# Editing a minibinder against a DNA repair methyltransferase

The target is methylated-DNA--[protein]-cysteine S-methyltransferase from Planctomycetota.

Target sequence: MGSVMDHQYNLFKTHWGWFGLLGNDRGLIRTCLPVAHKEAVHSRMLSDFPSAEQSKKAFSALQKAIEDYYKGHPVDFRDVAVCPDGFSEFRRTISTALKTISYGKTVSYTQLAVLAGSPKAARAIGTVMAQNPLPLIIPCHRVIKADGTPGLFSTAGGIGTKIRMLELEKSI

Starting minibinder: MSEKDKELLKKMGEIAEKYENEEVRIYMRLTVIYLERGELDDAKKLKKELVEKFPGEDFEEFEKVVEEFISNQ

Computed backbone of the complex, before any changes:
């Protein structure tokens, strides 16, 4: 029973480069943080969804909010719908906890583990965060090491992008 | 941190675990983290958000303990 899902995507330019969004009627599936080359974003959005259709209309309000974020405006993404398909229960819990961390605020990896109700799971959390399909919307960049340093960041741009996002939010 | 402060923080955590709604528990745990860090204004904002977002839940016990902690600071 593998139904065809109507997937939509859009690519748009932010102050930091090209951003990608992919989703369906249940919510967002993937984001791509800004990079210079539009074609790299396009490839990333469609890698597992070759039938996805571009739609500027489907994401217009979210696109505007994201553009504003990269201009340095505080934006709250907590109520943005995320497609739950394919999330383990652990990833869902971590993602829910991450979404409570507001613009300009951070927690440590250990604090995130406590938030998620799994206080001994800091290593497993690192894995979940490295595989975050929705950076920015699920704000993995807001998790830092206990000593206040940013730690690793596995999305495109790596730790440099994380530092830049934390500086934009004035959290470091 | 006084022993009373530690007792109140522990009590808040115990109260949070009584709630069935996972997101409620997460908000309550984050409130405790902000209080523990001395970030009282952030804790107050988050508590207000919790109450507004989940109007069907009864937060009276939690709010009293939070207010007692804050009043001692």
């Amino acid at each position: 029973m593998g139904s065809v899902m109507d997937h939509q995507y859009n690519l748009f330019k932010t102050h930091w480069g090209w951003f990608g969004l992919l989703g369906n009627d249940r919510g967002l599936i993937r984001t791509c943080l800004p990079v210079a080359h539009k074609e790299a974003v396009h490839s990333r959005m469609l890698s597992d969804f070759p039938s996805a259709e571009q739609s500027k209309k489907a994401f217009s309000a979210l696109q505007k909010a994201i553009e504003d974020y990269y201009k340095g405006h505080p934006v709250d993404f907590r109520d943005v719908a995320v497609c739950p398909d394919g999330f383990s229960e652990f990833r869902r819990t971590i993602s829910t906890a991450l979404k409570t961390i507001s613009y300009g605020k951070t927690v440590s990896y250990t604090q995130l583990a406590v938030l998620a109700g799994s206080p001994k799971a800091a290593r497993a959390i690192g894995t979940v965060m490295a595989q975050n399909p929705l950076p920015l919307i699920i704000p993995c960049h807001r998790v830092i090491k206990a000593d206040g340093t940013p730690g690793l960041f596995s999305t495109a741009g790596g730790i440099g992008t994380k530092i830049r996002m934390l500086e934009l939010e004035k959290s470091i | 941190m006084s022993e009373k402060d530690k007792e109140l923080l522990k009590k808040m955590g115990e109260i949070a675990e009584k709630y069935e709604n996972e997101e409620v528990r997460i908000y309550m745990r984050l409130t405790v983290i902000y209080l523990e860090r001395g970030e009282l204004d952030d804790a107050k904002k988050l508590k207000k958000e919790l109450v507004e977002k989940f109007p069907g839940e009864d937060f009276e016990e939690f709010e009293k303990v939070v207010e007692e902690f804050i009043s001692n600071q």

All structures and binding outcomes here were predicted by computation, and none was measured in an assay.

## 1. Glu39Gln

Glu39, in a loop of the starting binder, formed a salt bridge with the target's Lys105. The variant replaced it with glutamine, similar in size but neutral.

The result was a large predicted loss, and the starting design remained the incumbent. The binder could no longer be placed reliably on the target. Removing a charge partner for Lys105 may have contributed, but there were no trustworthy contacts to confirm that.

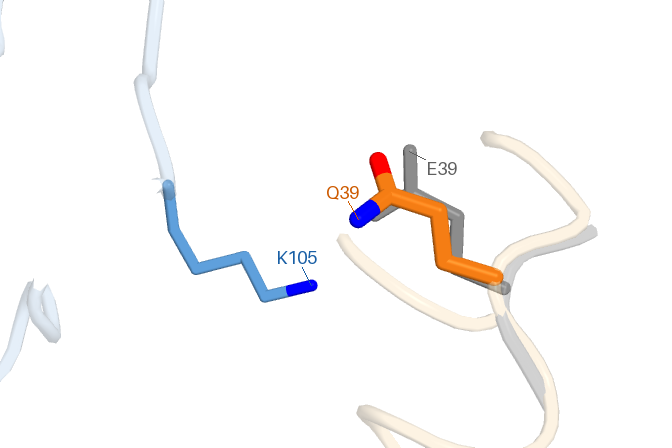
Glu39Gln beside the target's Lys105, with the old side chain in gray, the new one in orange and target residues in blue. Here and below, any dashes link polar atoms that lie close in one sampled model; the text follows the consensus of the predictions, so the two can differ.

## 2. Glu22Asp

On the binder's second helix, Glu22 made a salt bridge with the target's Arg92 and both touched and hydrogen-bonded to Thr93. Aspartate kept the charge on a shorter side chain.

This variant ranked far lower and was dropped. Its position on the target was again uncertain. Negative charge alone was evidently not enough, and aspartate may have lacked the reach this site needed.

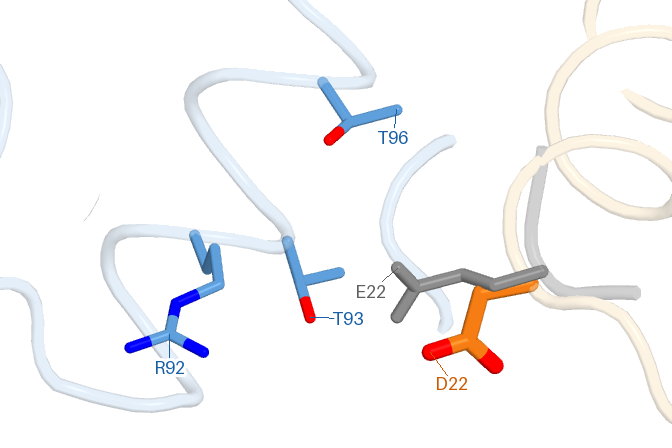
Glu22Asp with target residues Arg92, Thr93 and Thr96.

## 3. Glu22Lys

The same glutamate, partner to the target's Arg92 and Thr93, became a longer, positively charged lysine.

A large predicted gain made this the new incumbent. Lys22 preserved the hydrogen bond and packing with Thr93 but formed its salt bridge with the target's Glu89. With both charges available nearby on the target, the likely requirement was a side chain long enough to lie along Thr93 and reach a partner, and Glu89 seemed the better one.

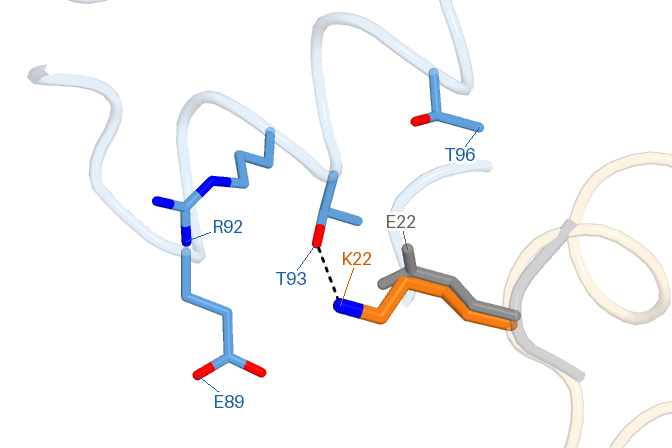
Glu22Lys with target residues Glu89, Arg92, Thr93 and Thr96.

## 4. Gly13Met

Gly13, in the binder's first helix, had no consistent contact with the target. The edit added a flexible, hydrophobic side chain.

The variant ranked higher and took over, carrying Lys22 with it. Met13 only grazed the target's Val114, which hardly explained the gain. Methionine favors helices more than glycine does, so a steadier binder was one possible reason.

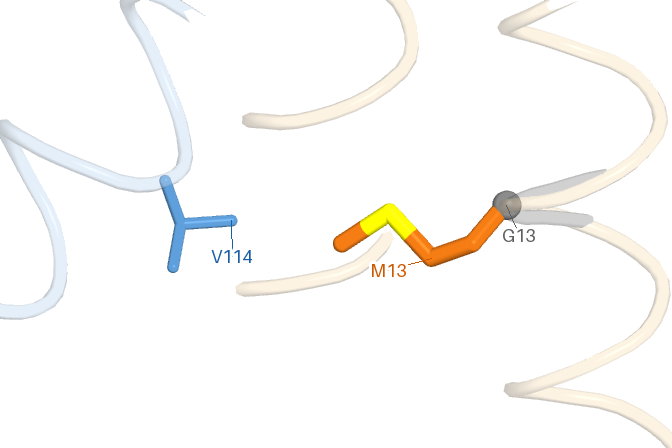
Gly13Met near the target's Val114.

## 5. Glu23Asp

Glu23, on the second helix, rested against the target's Thr96. Aspartate shortened it by a methylene group.

Predicted binding fell sharply, and the incumbent stayed. Asp23 only brushed Thr96, and the binder's Ile26 lost contact with the target's Thr100. Glutamate's longer stem probably provided packing that helped seat this stretch of helix.

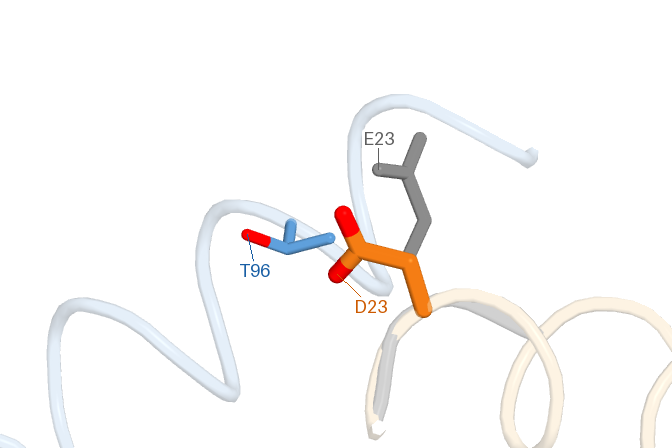
Glu23Asp beside the target's Thr96.

## 6. Arg37Met

At the far end of the second helix, Arg37 hydrogen-bonded to the target's Gln111 and the backbone of Thr106, while sitting near the like-charged Lys105. Methionine offered a long side chain without charge or hydrogen bond donors.

The edit brought a large predicted loss and was discarded. Met37 made only glancing contact with Thr106 and Gln111. The binder's Ile26 also came away from Thr100, and its Tyr34 from Lys105. The hydrogen bonds apparently outweighed any relief from charge repulsion.

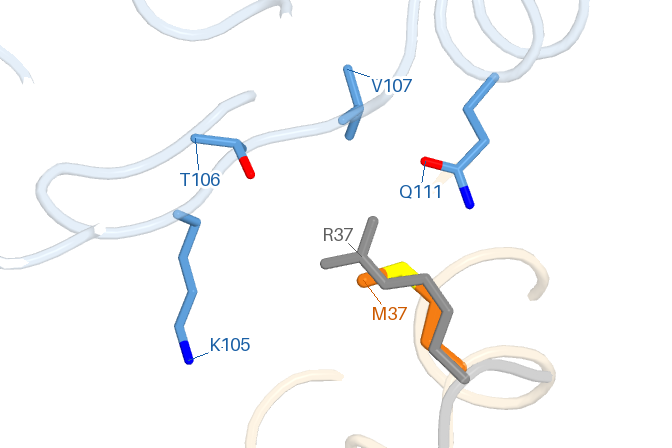
Arg37Met with target residues Lys105, Thr106, Val107 and Gln111.

## 7. Leu46Lys

Leu46, on the binder's third helix, made no lasting contact with the target. Lysine gave the position more reach and a charged tip.

This was a predicted gain, and Lys46 joined Lys22 and Met13 in the incumbent. It hydrogen-bonded to the target's Ser102 and the backbone of Thr100, despite lying near the positive Arg78. Meanwhile, the target's Lys105 lost its contact with the binder's Tyr34, its salt bridge with Glu39 and its unfavorable proximity to Arg37. The new hydrogen bonds plausibly paid for that rearrangement, which also suggested that the Glu39 bridge was dispensable in this setting.

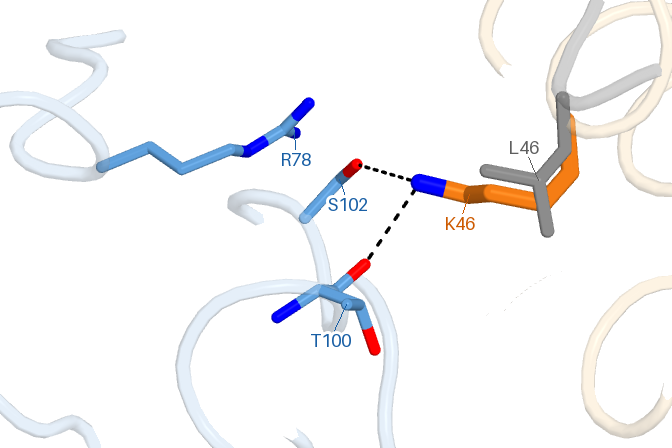
Leu46Lys with target residues Arg78, Thr100 and Ser102.

## 8. Ile33Val

Ile33, on the second helix, lay against the target's Gln111 and Leu115. Valine kept the branched, hydrophobic shape with one carbon fewer.

The ranking was essentially unchanged, so the incumbent kept isoleucine. Val33 still met Gln111 but no longer Leu115, suggesting that this particular contact with Leu115 added little.

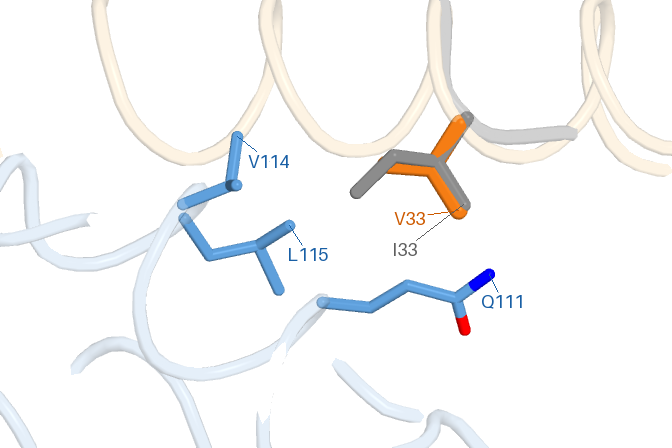
Ile33Val with target residues Gln111, Val114 and Leu115.

## 9. Leu30Val

Leu30, in the middle of the second helix, touched both Thr100 and Leu115 on the target. The variant substituted the shorter valine.

It ranked far below the incumbent and went no further. Val30 retained Leu115 but lost Thr100. Hydrogen bonds from the binder's Tyr27 to Arg78 and from its Lys46 to Ser102 disappeared, while the earlier arrangement around the target's Lys105 returned. Leucine's span across Thr100 and Leu115 probably helped hold the binder in its more favorable position.

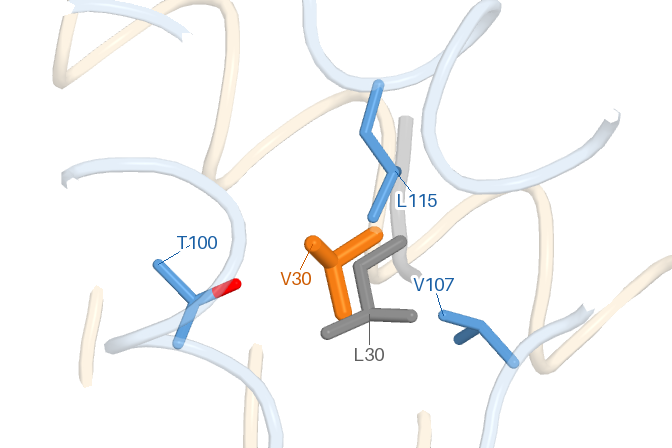
Leu30Val with target residues Thr100, Val107 and Leu115.

## 10. Arg37Lys

The incumbent's Arg37 still hydrogen-bonded to the target's Gln111 and Thr106 backbone. This edit retained the positive charge on a smaller end group.

A predicted loss left arginine in place. Lys37 held the bond to Thr106 but not to Gln111, and a new contact between the binder's Ile26 and the target's Leu115 did not compensate. Arginine's broad guanidinium group seemed best suited to bridging these partners: lysine managed part of the job, and methionine none of it.

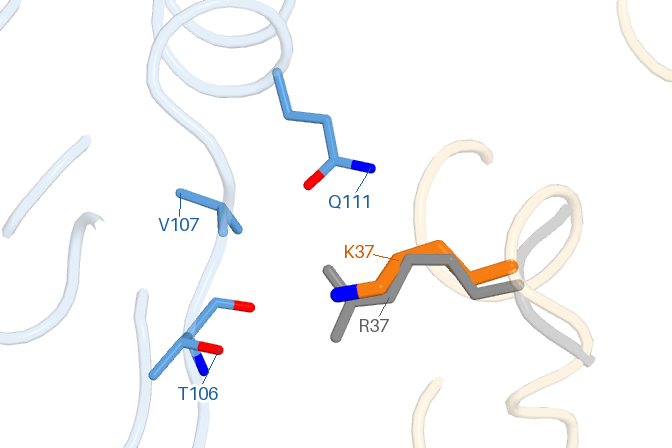
Arg37Lys with target residues Thr106, Val107 and Gln111.

## 11. Asn72Arg

Asn72, near the end of the binder's fourth helix, had no regular partner on the target. It became a positively charged arginine.

The variant ranked about level with the incumbent and was not adopted. Arg72 found no partner either, as might be expected away from the interface.

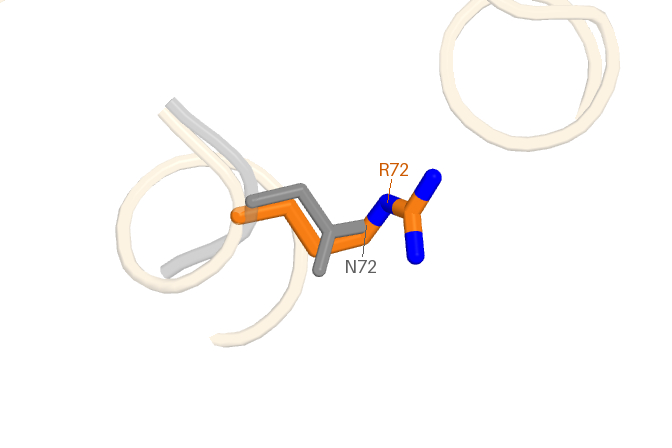
Asn72Arg, with no target residue close enough to be drawn.

## 12. Glu49Ala

Glu49, on the third helix, formed a salt bridge with the target's Arg78. Alanine removed its charge and most of its side chain.

This one ranked lower, so glutamate stayed. Ala49 made no steady contact, and the binder's Tyr27 and Lys46 lost their respective hydrogen bonds to Arg78 and Ser102. Glu49 may have organized this polar cluster by holding Arg78 in place and offsetting its charge near Lys46.

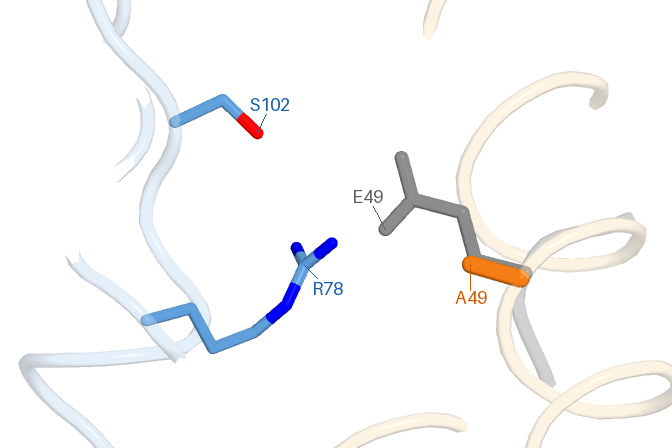
Glu49Ala with target residues Arg78 and Ser102.

## 13. Ile33Ser

Ile33, which contacted the target's Gln111 and Leu115, was next exchanged for a small, polar serine.

The predicted loss was large, and the edit was rejected. Ser33 had no stable contact with the target, and the binder's Arg37 lost its bonds to Thr106 and Gln111, although its Leu30 gained contact with the target's Ile101. Since valine had been tolerated, some hydrophobic bulk against Gln111 appeared necessary, perhaps to support Arg37 as well.

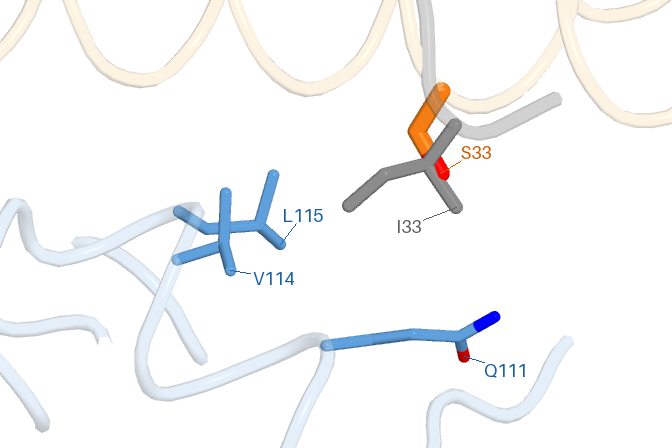
Ile33Ser with target residues Gln111, Val114 and Leu115.

## 14. Arg29Leu

Arg29, on the second helix, lay against the target's Leu115 and hydrogen-bonded to its backbone. Leucine offered a purely hydrophobic alternative.

The incumbent held, with this variant ranking far lower. Leu29 touched the target's Val114 as well as Leu115 but could not make the hydrogen bond. Leu115 lies near the end of a target helix, where exposed carbonyls welcome a donor, and extra hydrophobic contact was apparently a poor substitute.

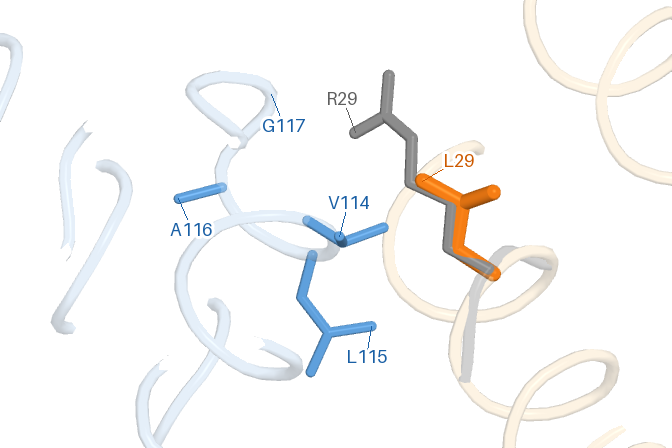
Arg29Leu with target residues Val114, Leu115, Ala116 and Gly117.

## 15. Ile33Met

Here Ile33, nestled against the target's Gln111 and Leu115, became the longer, unbranched methionine.

The variant showed a predicted loss and was set aside. Met33 kept both contacts, and the binder's Leu30 again reached the target's Ile101, so the contacts alone did not explain the drop. Taken with valine and serine, it suggested a preference for a compact, branched hydrophobic side chain.

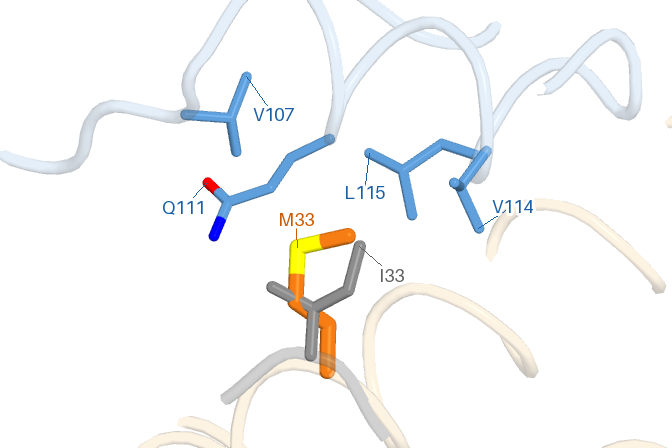
Ile33Met with target residues Val107, Gln111, Val114 and Leu115.

## The final design

The best design was variant 7, combining Gly13Met, Glu22Lys and Leu46Lys. It ranked far higher than the start, with a confidently predicted interface.

Final sequence: MSEKDKELLKKMMEIAEKYENKEVRIYMRLTVIYLERGELDDAKKKKKELVEKFPGEDFEEFEKVVEEFISNQ

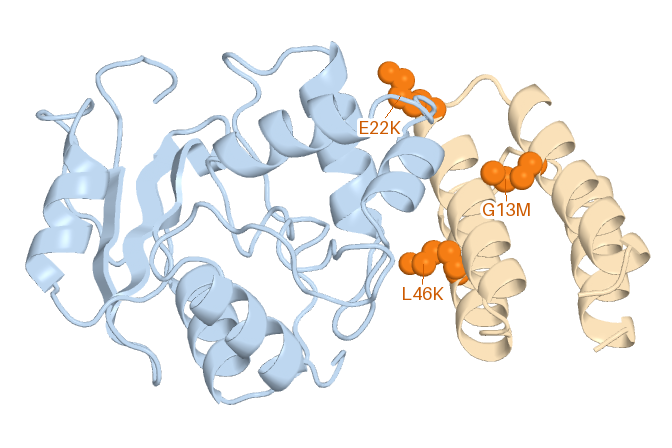
The final complex, with the target in pale blue, the binder in pale orange and the side chains that differ from the start as orange spheres.

## What this target wants from a binder

The predictions favored a binder helix laid across the target's Thr93, Thr96, Ala97, Thr100, Gln111 and Leu115. Its hydrophobic center was Ile26, Leu30 and a branched residue at 33, either isoleucine or valine. Glu23 and Tyr27 added packing, although Ile26 and Tyr27 were never edited.

Around that center, the predictions favored long polar side chains. The binder's Lys22 paired with Glu89, Arg29 bonded to the Leu115 backbone, and Arg37 bridged Thr106 and Gln111. From the third helix, Lys46 reached Thr100 and Ser102, Glu49 paired with Arg78, and the untested Asp42 paired with Lys105. Methionine was preferred to glycine at 13, despite little contact.

The edits to avoid, by these predictions, were shortening binder residues 22, 23 or 30, putting serine or methionine at 33, and giving up the polar bonds at 29, 37 or 49. Neutralizing Glu39 also warranted caution, though it was tested only in the starting design. Keeping the charge was no guarantee: reach and hydrogen-bonding geometry appeared to matter too.